Designing a nanobody against a HAD domain-containing protein from Delftia

Target sequence: MQAVATPPRGLLLLDIDDVLCLSNPFSVYHARGALSRPNDETKDEPKDIWKKLFHAEAVAALQELMAECRPLVVLTSSWLEIMDRQHFVEVFRRTGLGAVAEALHPYWDAPAGLGVSRQVAIARWLEAHHRGEPLLILDDLRSGESLVESEWDAAGHQILCAVDQGFHHGLLPPAIRALRTPYVRPAYW

Starting nanobody, numbered sequentially along the chain: QVQLQESGGGSVQAGGSLTLSCAASGYTDGIIAMGWFRQAPGKENEGVAAIYIFRRYTTYADSVKGRFTISRDNAKDTVYLRMNSLKPEDTAIYYCASKTRFRSSGGVFDYWGQGTQVTVSS

This is the structural model for those sequences.
């Protein structure tokens, strides 16, 4: 699908742990297991995993962000270590985030790959694909430790969610502002 | 808890080929990725190639793309690094490394082999 927008369509670089998933009661491994087992007989996987995988307020806030800004989404999560694109599409559709599944960027992932930090993984993705669009890096203080005091944070294009809280409605105003504000690295001079 | 044993290193002339092997033993059920890293004299450790098992993808350093191939024997806990068109700058100690699901989140490979020397002479 070719998107043409009067304001440039922004980029959402999206983490999952401590943004959407608080690992209470379910983690990435429960989700990956559920996607692998058509007739699930494990005693630890309840029928409502998809309703409880992501924190409900985080889902609601992200649905609003997606509706308001319609960004393309790039995944930066450690979930990339065990899930491919189709796994993520299924997870997002089952958890009420179909808008995220439909908005995945053609270059949809920024994995750590060879063991690099979150900051390096994001910087490499942006160097390759960012063309001055508005952007928001939505991550957390634990997995996003390398992002603390980043240039993106100083420029108002990064949100680090508190551990065990995740994304929420209080973070929507700065998230919307970031996705409406173009970002140009000074080094492009 | 995971032991990694490299083999296949040695000396070769520029333009030649080598294949490195890495066999994992111990608690291998928790391995989610295996990869190769290298350290040349006076240089920092650099990632060369990795294979992510459940995600089913491979990744390479830019300096080796098109020349090196990482692969895995699905029946065994063994990965291979096939190195073609070798250059003198590929000279290094090559380490096998694995990432397990029992470590904290992040990009860190947590178990390492002892290394095998690769020397490429011009």
């Amino acid at each position: 699908m070719q998107a043409v927008a009067t304001p440039p369509r922004g980029l959402l670089l999206l983490d999952i742990d401590d943004v959407l998933c608080l690992s209470n009661p379910f983690s990435v491994y429960h989700a990956r297991g559920a996607l692998s087992r058509p007739n699930d007989e494990t005693k630890d996987e309840p029928k409502d995993i998809w309703k409880k995988l992501f924190h409900a307020e985080a889902v609601a806030a992200l649905q609003e962000l997606m509706a308001e800004c319609r960004p393309l989404v790039v995944l930066t999560s450690s979930w990339l270590e065990i899930m491919d694109r189709q796994h993520f599409v299924e997870v997002f559709r089952r958890t009420g985030l179909g808008a995220v599944a439909e908005a995945l960027h053609p270059y949809w992932d920024a994995p750590a790959g060879l063991g690099v930090s979150r900051q390096v993984a994001i910087a490499r993705w942006l160097e390759a694909h960012h063309r001055g669009e508005p952007l928001l890096i939505l991550d957390d203080l634990r997995s996003g430790e390398s992002l603390v005091e980043s240039e993106w944070d100083a420029a108002g294009h990064q949100i680090l969610c508190a551990v065990d809280q995740g994304f929420h409605h209080g973070l929507l105003p700065p998230a919307i502002r970031a996705l409406r504000t173009p970002y140009v690295r000074p080094a492009y001079w | 808890q995971v032991q990694l044993q490299e083999s296949g290193g040695g000396s070769v002339q520029a333009g030649g080929s080598l294949t490195l092997s890495c066999a994992a033993s111990g608690y291998t059920d928790g391995i989610i990725a295996m990869g190769w890293f290298r350290q040349a004299p006076g240089k920092e450790n650099e990632g060369v190639a990795a294979i992510y098992i459940f995600r089913r993808y491979t990744t390479y350093a830019d300096s080796v793309k098109g020349r090196f191939t990482i692969s895995r024997d699905n029946a065994k806990d063994t990965v291979y690094l096939r190195m073609n068109s070798l250059k003198p700058e590929d000279t290094a100690i090559y380490y096998c490394a694995s990432k397990t699901r029992f470590r904290s989140s992040g990009g860190v490979f947590d178990y390492w082999g002892q290394g095998t020397q690769v020397t490429v002479s011009s």

Every structure here, and every gain, loss or tie in binding, was computed rather than measured.

1. The first variant was Tyr52Ile/Gly107Leu. In CDR2, Tyr52 packed against target Glu81 and Gly113 and hydrogen-bonded to the Gly113 backbone; in CDR3, Gly107 grazed target Glu81, Ala112 and Gly115. Against the parent, here the starting design, the variant lost heavily on predicted affinity. It could not be placed reliably on the target. Losing the tyrosine's ring and hydroxyl, or crowding the glycine's position, may have been responsible.

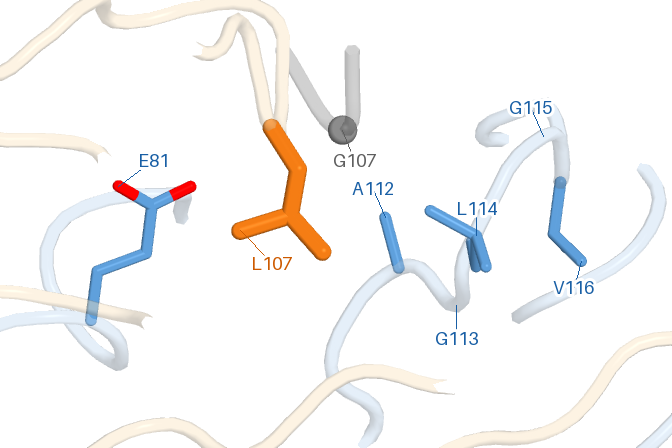
Gly107Leu near target Glu81 and Ala112 to Val116, with the old side chain gray, the new one orange and target residues blue. These views use one predicted model apiece and draw its polar contacts as dashes; a bond that most other predictions lack is treated as absent in the text.

2. Ala50Ile/Arg55Tyr altered CDR2. Ala50 brushed target Gly113 and Leu114, while Arg55 formed a salt bridge with target Asp109, hydrogen-bonded to the Leu80 backbone and lay against Ile82, Asp84 and Trp108. Predicted binding was far worse than the parent's. No dependable pose emerged, so the cause was unclear, though both new side chains were bulky and may have fitted poorly.

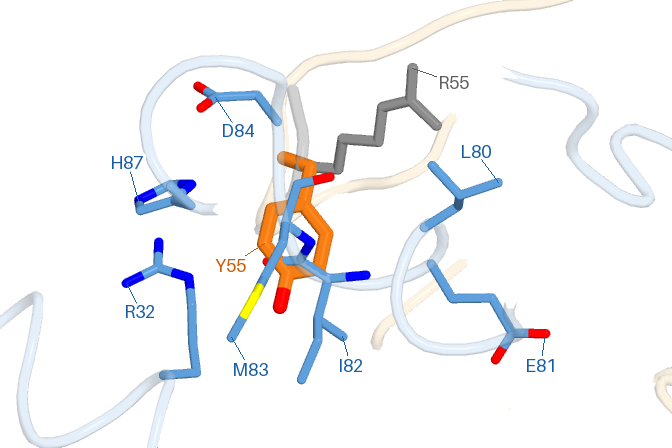
Arg55Tyr laid onto the parent's pose, beside target Leu80 to Asp84.

3. Arg101His/Gly106Gln changed CDR3, where Arg101 rested on target Tyr29 and Gly106 skimmed target Ser78 and Glu81. Per the model, the pair probably left recognition of the target intact, and the parent was retained. His101 held no lasting contact, but Gln106 reached target Ala112 and binder Phe102 settled against target Val28, Tyr29 and Ser78. These gains may have offset the contacts lost at binder positions 101 and 57.

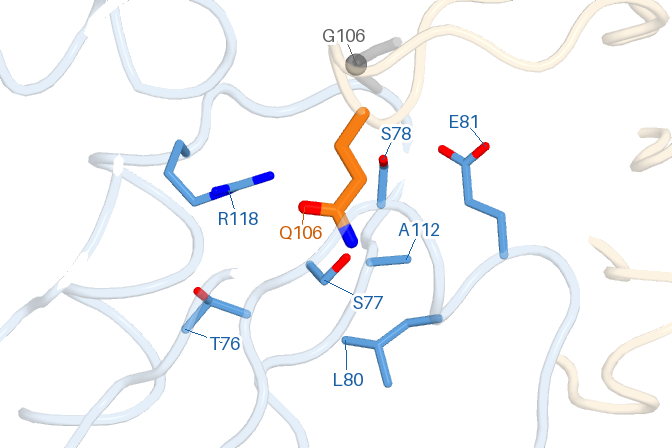
Gly106Gln with target Ser78, Glu81 and Ala112.

4. Gly106Phe/Phe109Glu replaced CDR3 residues with only glancing contacts: Gly106 near target Ser78 and Glu81, and Phe109 near target Gly113 to Gly115. The substitutions sharply weakened predicted binding. The model found no convincing pose. Since glutamine had been tolerated at 106, plausible causes were the rigid ring there or the new charge beside an uncharged target loop.

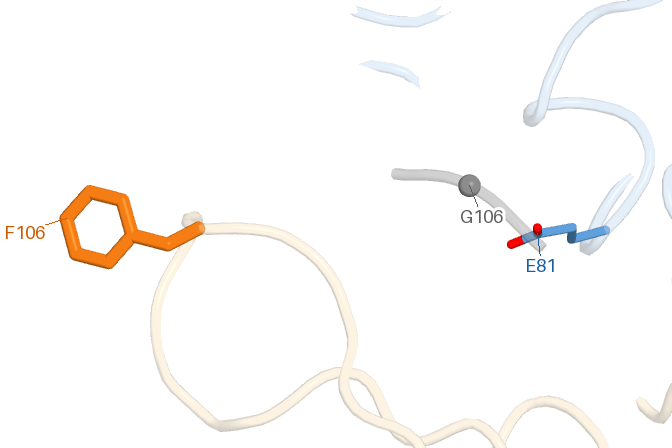
Gly106Phe laid onto the parent's pose, near target Glu81.

5. Phe102Val/Ser105Asp changed CDR3 residues that had no persistent target contact in the parent. The variant won on predicted affinity and became the new parent. Val102 nestled against target Val28, Tyr29, Ser78 and Ile82, its backbone hydrogen-bonding to Tyr29. The backbone of binder Arg103 bonded to target Ser78, while binder Arg101 lost its packing on Tyr29. A compact hydrophobic side chain may have seated the loop better, although Asp105, without a stable contact in this pose, could also have contributed.

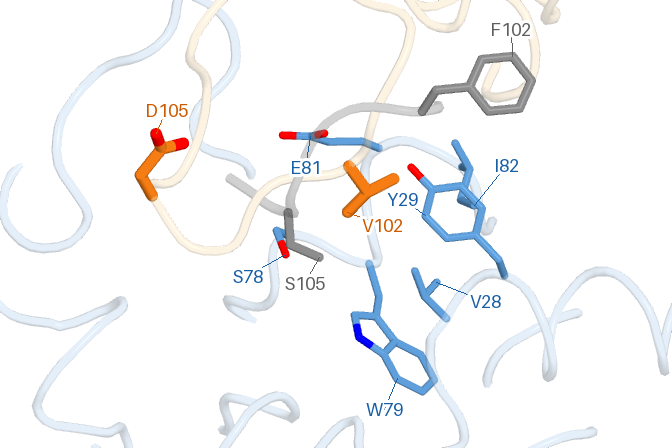
Phe102Val/Ser105Asp with the previous binder laid onto the new pose, near target Val28, Tyr29, Ser78 and Ile82.

6. Arg101Lys/Val102Glu replaced that valine, on target Val28, Tyr29, Ser78 and Ile82, and an arginine that now only brushed target Tyr29 and Glu81. Predicted binding was on par with that of the parent, which stayed. Glu102 made no sustained contact, but Lys101 packed on target Tyr29 and binder Phe109 on target Gly115. The valine's contacts thus appeared replaceable, perhaps because its neighbor took over at Tyr29.

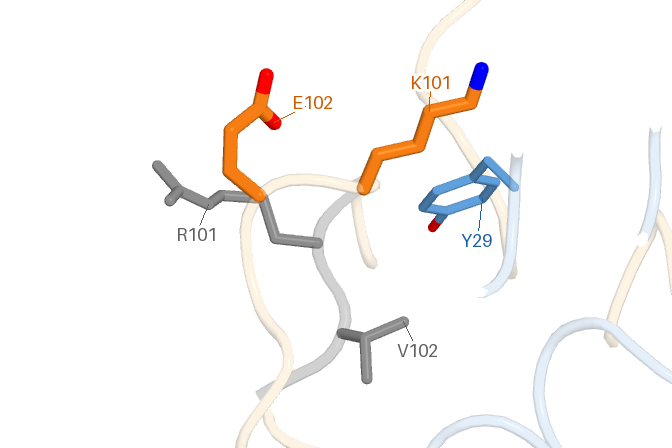
Arg101Lys/Val102Glu with the parent laid onto the new pose, near target Tyr29.

7. In Arg55Leu/Val102His, the outgoing arginine bridged to target Asp109, bonded to the Leu80 backbone and touched Met83, Asp84 and Trp108. The valine occupied the target patch around Tyr29. Per the model, the pair probably impaired recognition severely. No trustworthy pose was obtained. Disturbing CDR2 and CDR3 contacts at once may have been too much, but neither substitution could be blamed alone.

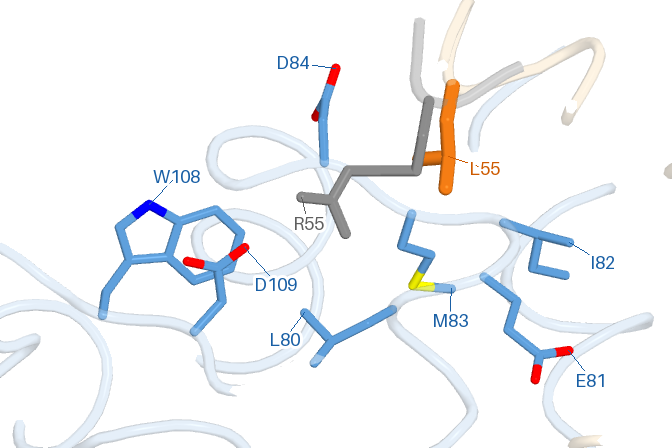
Arg55Leu with target Leu80 to Asp84, Trp108 and Asp109.

8. Lys99Arg/Arg101Asn altered CDR3, where Lys99 formed a salt bridge with target Glu81 and Arg101 lightly touched target Tyr29 and Glu81. The substitutions strengthened predicted binding and were carried forward. Arg99 kept the bridge and added a hydrogen bond to target Ser78, while Asn101 had no regular partner. Binder Phe54 gained target Tyr29, and binder Tyr52 released target Gly113. Arginine's broad guanidinium group can serve neighboring acceptors at once, which may explain the gain, though it was not tested alone.

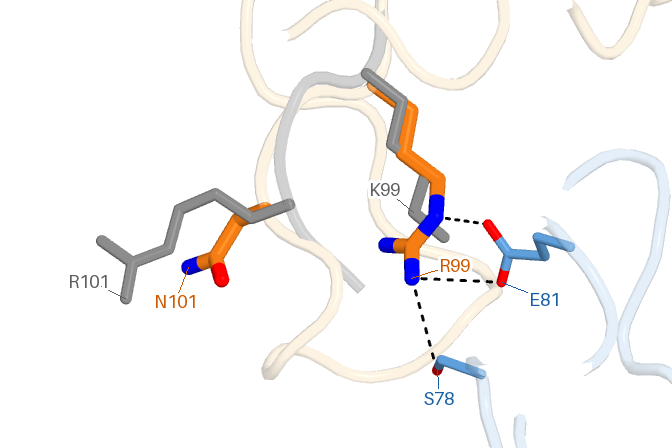
Lys99Arg/Arg101Asn with the previous binder laid onto the new pose, near target Ser78 and Glu81.

9. Next came Phe54Pro/Arg103Ile. Phe54, in CDR2, lay on target Tyr29 and Ile82. Arg103, in CDR3, now formed salt bridges with target Asp18 and Asp164, packed against Asp17 and the like-charged Arg142, and shared a backbone hydrogen bond with Ser143. The variant lost heavily to the parent on predicted affinity. Pro54 kept only Ile82, Ile103 moved to Tyr29, and binder Arg99 lost its bond to target Ser78. Leaving the acidic cluster unoccupied was a likely cost, alongside losing the ring at 54.

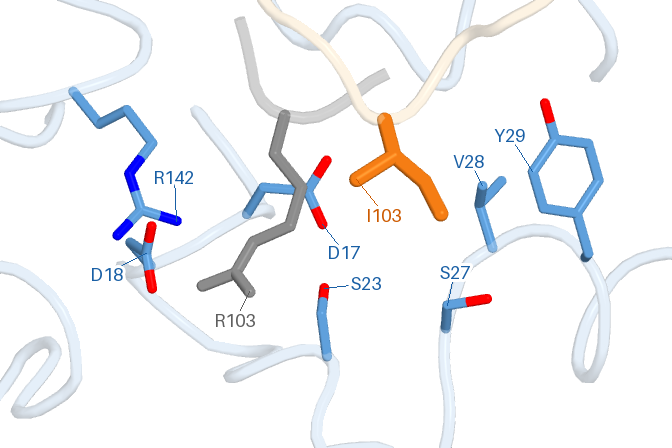
Arg103Ile with target Asp17, Asp18, Tyr29 and Arg142.

10. Arg103Pro/Gly107Phe removed the same arginine from the target's aspartates, along with a glycine that skirted target Ala112, Gly115 and Val116. Predicted binding was much worse than the parent's. The pose shifted: Pro103 made only a backbone hydrogen bond to target Ser78, and Phe107 leaned on target Gly115. Proline could not reach the acidic cluster, and both substitutions probably restricted the loop's shape.

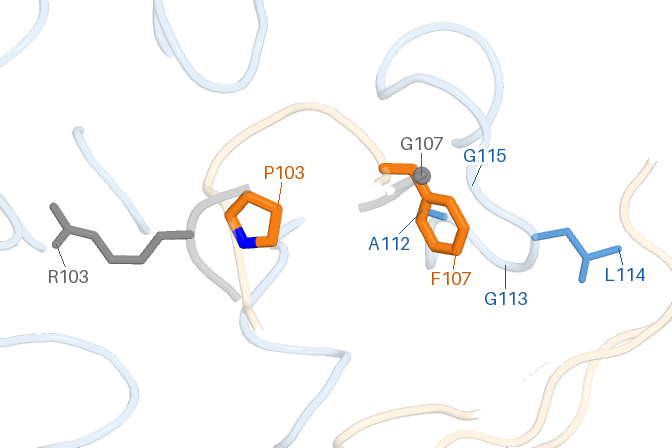
Arg103Pro/Gly107Phe with the parent laid onto the new pose, near target Ala112 to Gly115.

11. Arg103Tyr/Gly107Asp revisited those positions, one salt-bridged to target Asp18 and Asp164, the other just touching the target loop around Gly115. Per the model, the pair probably impaired recognition. The binder shifted again, with Tyr103 against target Ser27 and Tyr29, hydrogen-bonding to the serine, and Asp107 grazing target Leu114. Every replacement of Gly107 had accompanied a loss, suggesting a need for its small size or flexibility, although it was never changed alone.

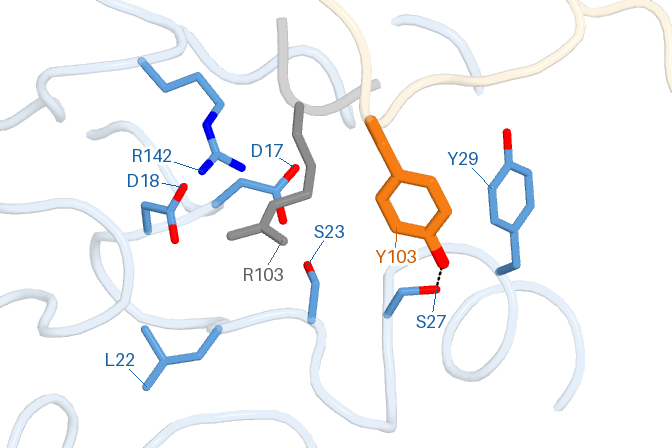
Arg103Tyr with target Asp17, Asp18, Ser27 and Tyr29.

12. Arg55Leu/Tyr57Asn changed CDR2. In this parent, Arg55 ran along target Glu81 to Asp84 and hydrogen-bonded to the Leu80 and Met83 backbones, without its earlier bridge to Asp109. Tyr57 had no consistent contact. The substitutions strengthened predicted binding, giving a new parent. Leu55 packed on target Ile82, Met83 and Asp84, while Asn57 stayed free. Leucine plausibly suited this partly hydrophobic surface without burying a charge. Its poor showing in variant 7 may therefore have reflected His102 or the earlier background.

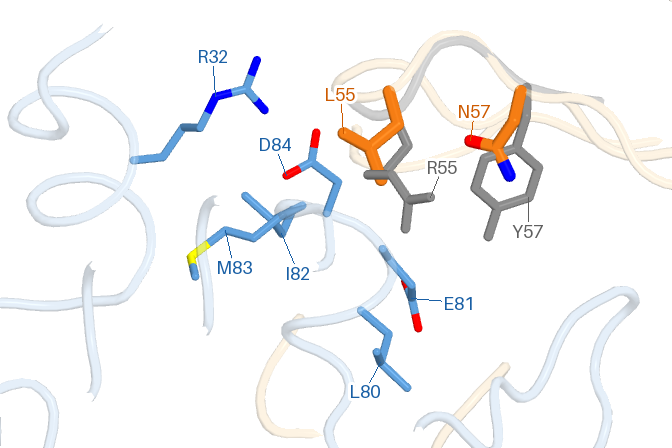
Arg55Leu/Tyr57Asn near target Ile82, Met83 and Asp84.

13. Leu55Tyr/Arg103Asp replaced the leucine on target Ile82 to Asp84 and reversed the charge facing target Asp18 and Asp164. Against the parent, the variant lost by a wide margin on predicted affinity. Tyr55 kept the leucine's partners, but Asp103 lost the salt bridges and sat close to target Asp17, and binder Arg99 let go of target Ser78. Repulsion between the aspartates was the likeliest cause.

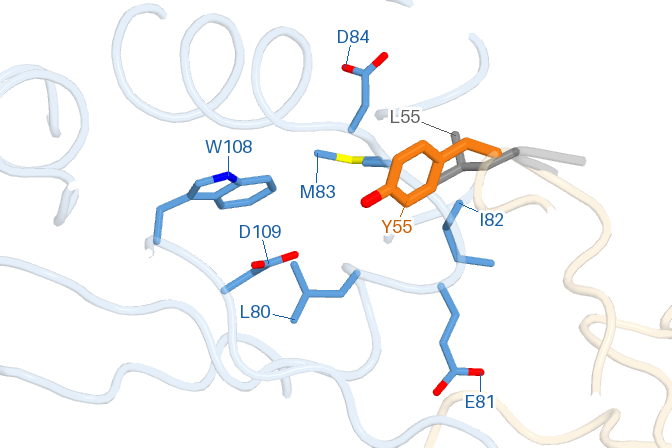
Leu55Tyr with target Ile82, Met83 and Asp84.

14. In Tyr52Trp/Asp105Gly, the tyrosine had rested on target Glu81. The aspartate by now touched target Ser143 and hydrogen-bonded to the Ser146 side chain and the Arg118 and Ser146 backbones. Predicted binding was far worse than the parent's. The complex could not be modelled with confidence. Glycine could not supply the carboxylate's hydrogen bonds, and tryptophan may have been too large; either could have mattered.

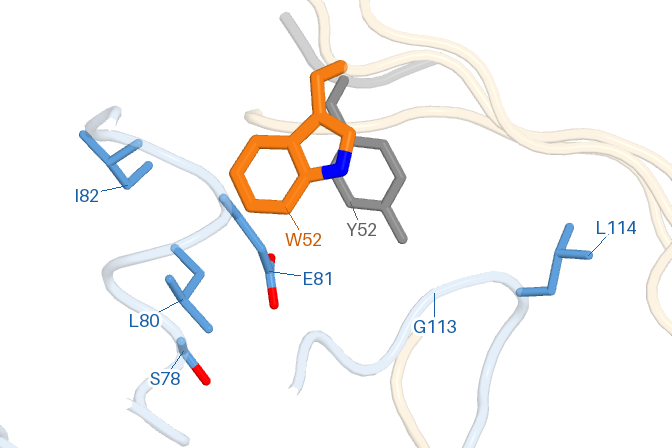
Tyr52Trp laid onto the parent's pose, near target Glu81, Ile82, Gly113 and Leu114.

15. Ala50Tyr/Leu55Lys replaced an alanine at the edge of target Leu114 and the leucine covering target Ile82 to Asp84. Per the model, the pair probably impaired recognition. Yet Tyr50 packed on target Leu114 and Gly115 and bonded to the Leu114 backbone, while Lys55 lay along target Glu81 to Met83 and bonded to the Leu80 backbone. These contacts did not explain the loss, though restoring a charge at 55 may have been costly.

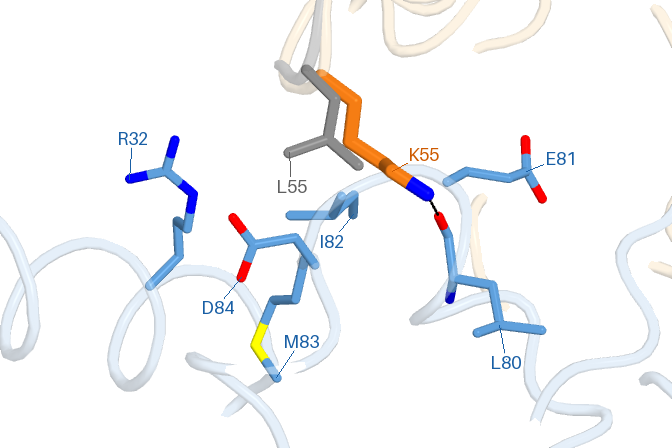
Leu55Lys with target Leu80 to Asp84.

16. Ile32Val/Ala50Ser shortened a CDR1 residue resting on target Ile82 and added a hydroxyl beside target Leu114. The substitutions weakened predicted binding. Val32 touched target Tyr29 and Ile82, and Ser50 hydrogen-bonded to the Leu114 backbone, but binder Val102 lost target Val28 and Ser78. Packing may have loosened around the smaller residue. As with Tyr50, a new bond to Leu114 came without an overall gain.

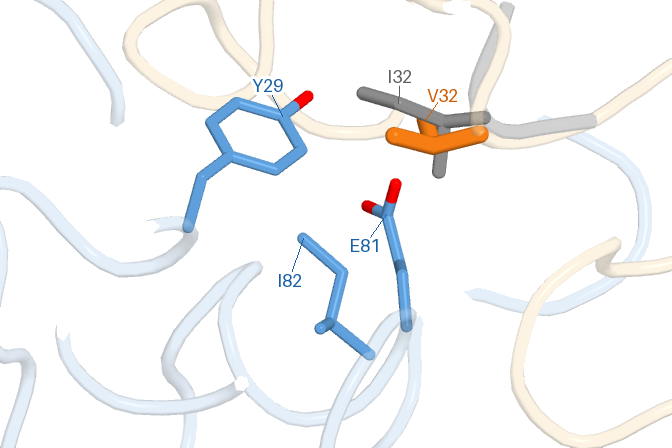
Ile32Val with target Tyr29, Glu81 and Ile82.

17. Arg103Tyr/Ser104Lys replaced the arginine bridging target Asp18 and Asp164 and a serine that skimmed target Ser78, Arg142 and Ser143. The variant tied on predicted affinity, so the parent stood. Unlike in variant 11, Tyr103 stayed against target Asp17 and Arg142, and it hydrogen-bonded to Ser23. Lys104 made only marginal contact. The salt bridges thus seemed dispensable when a large polar residue still filled the site, although the lysine's charge may have compensated.

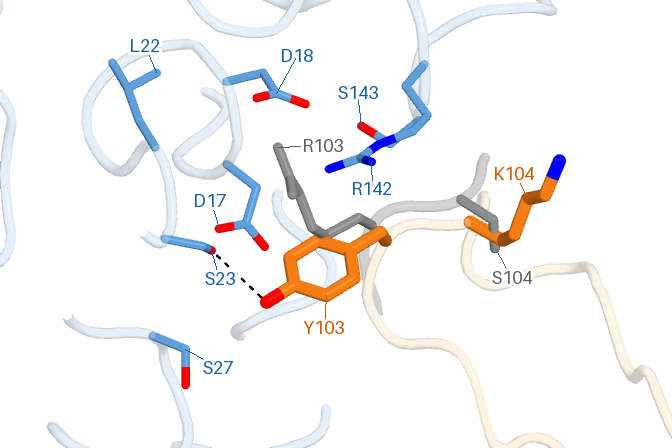
Arg103Tyr/Ser104Lys with target Asp17, Asp18, Ser23, Arg142 and Ser143.

The best design was variant 12, carrying Arg55Leu/Tyr57Asn/Lys99Arg/Arg101Asn/Phe102Val/Ser105Asp. Its interface was modelled with confidence, and its predicted binding was far better than that of the starting nanobody.

Final sequence: QVQLQESGGGSVQAGGSLTLSCAASGYTDGIIAMGWFRQAPGKENEGVAAIYIFLRNTTYADSVKGRFTISRDNAKDTVYLRMNSLKPEDTAIYYCASRTNVRSDGGVFDYWGQGTQVTVSS

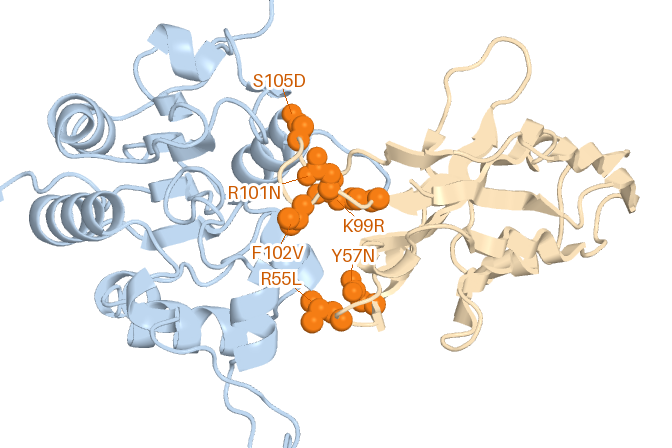
The whole final complex, with the target pale blue, the binder pale orange and side chains that differ from the start as orange spheres.

In CDR3, the predictions favored polar residues matched to the target: Arg99 for target Glu81 and Ser78, Arg103 for target Asp18 and Asp164, and Asp105 for target Ser146 and the Arg118 backbone. Tyrosine could stand in at 103 when paired with Lys104. Binder position 101 tolerated varied side chains.

Elsewhere they favored hydrophobic packing, with binder Ile32, Phe54 and Leu55 around target Ile82, Tyr52 against target Glu81, and Val102 on target Val28 and Tyr29, though Glu102 with Lys101 did about as well. Binder Phe37, Thr59 and Phe109 lined the target loop at Leu114 and Gly115.

The predictions argued against an acidic residue at binder position 103 or any change that drew it from its site, against replacing Ala50, Tyr52 or Gly107, and against tyrosine or lysine at 55. Because substitutions always came in pairs, each of these preferences remained an inference.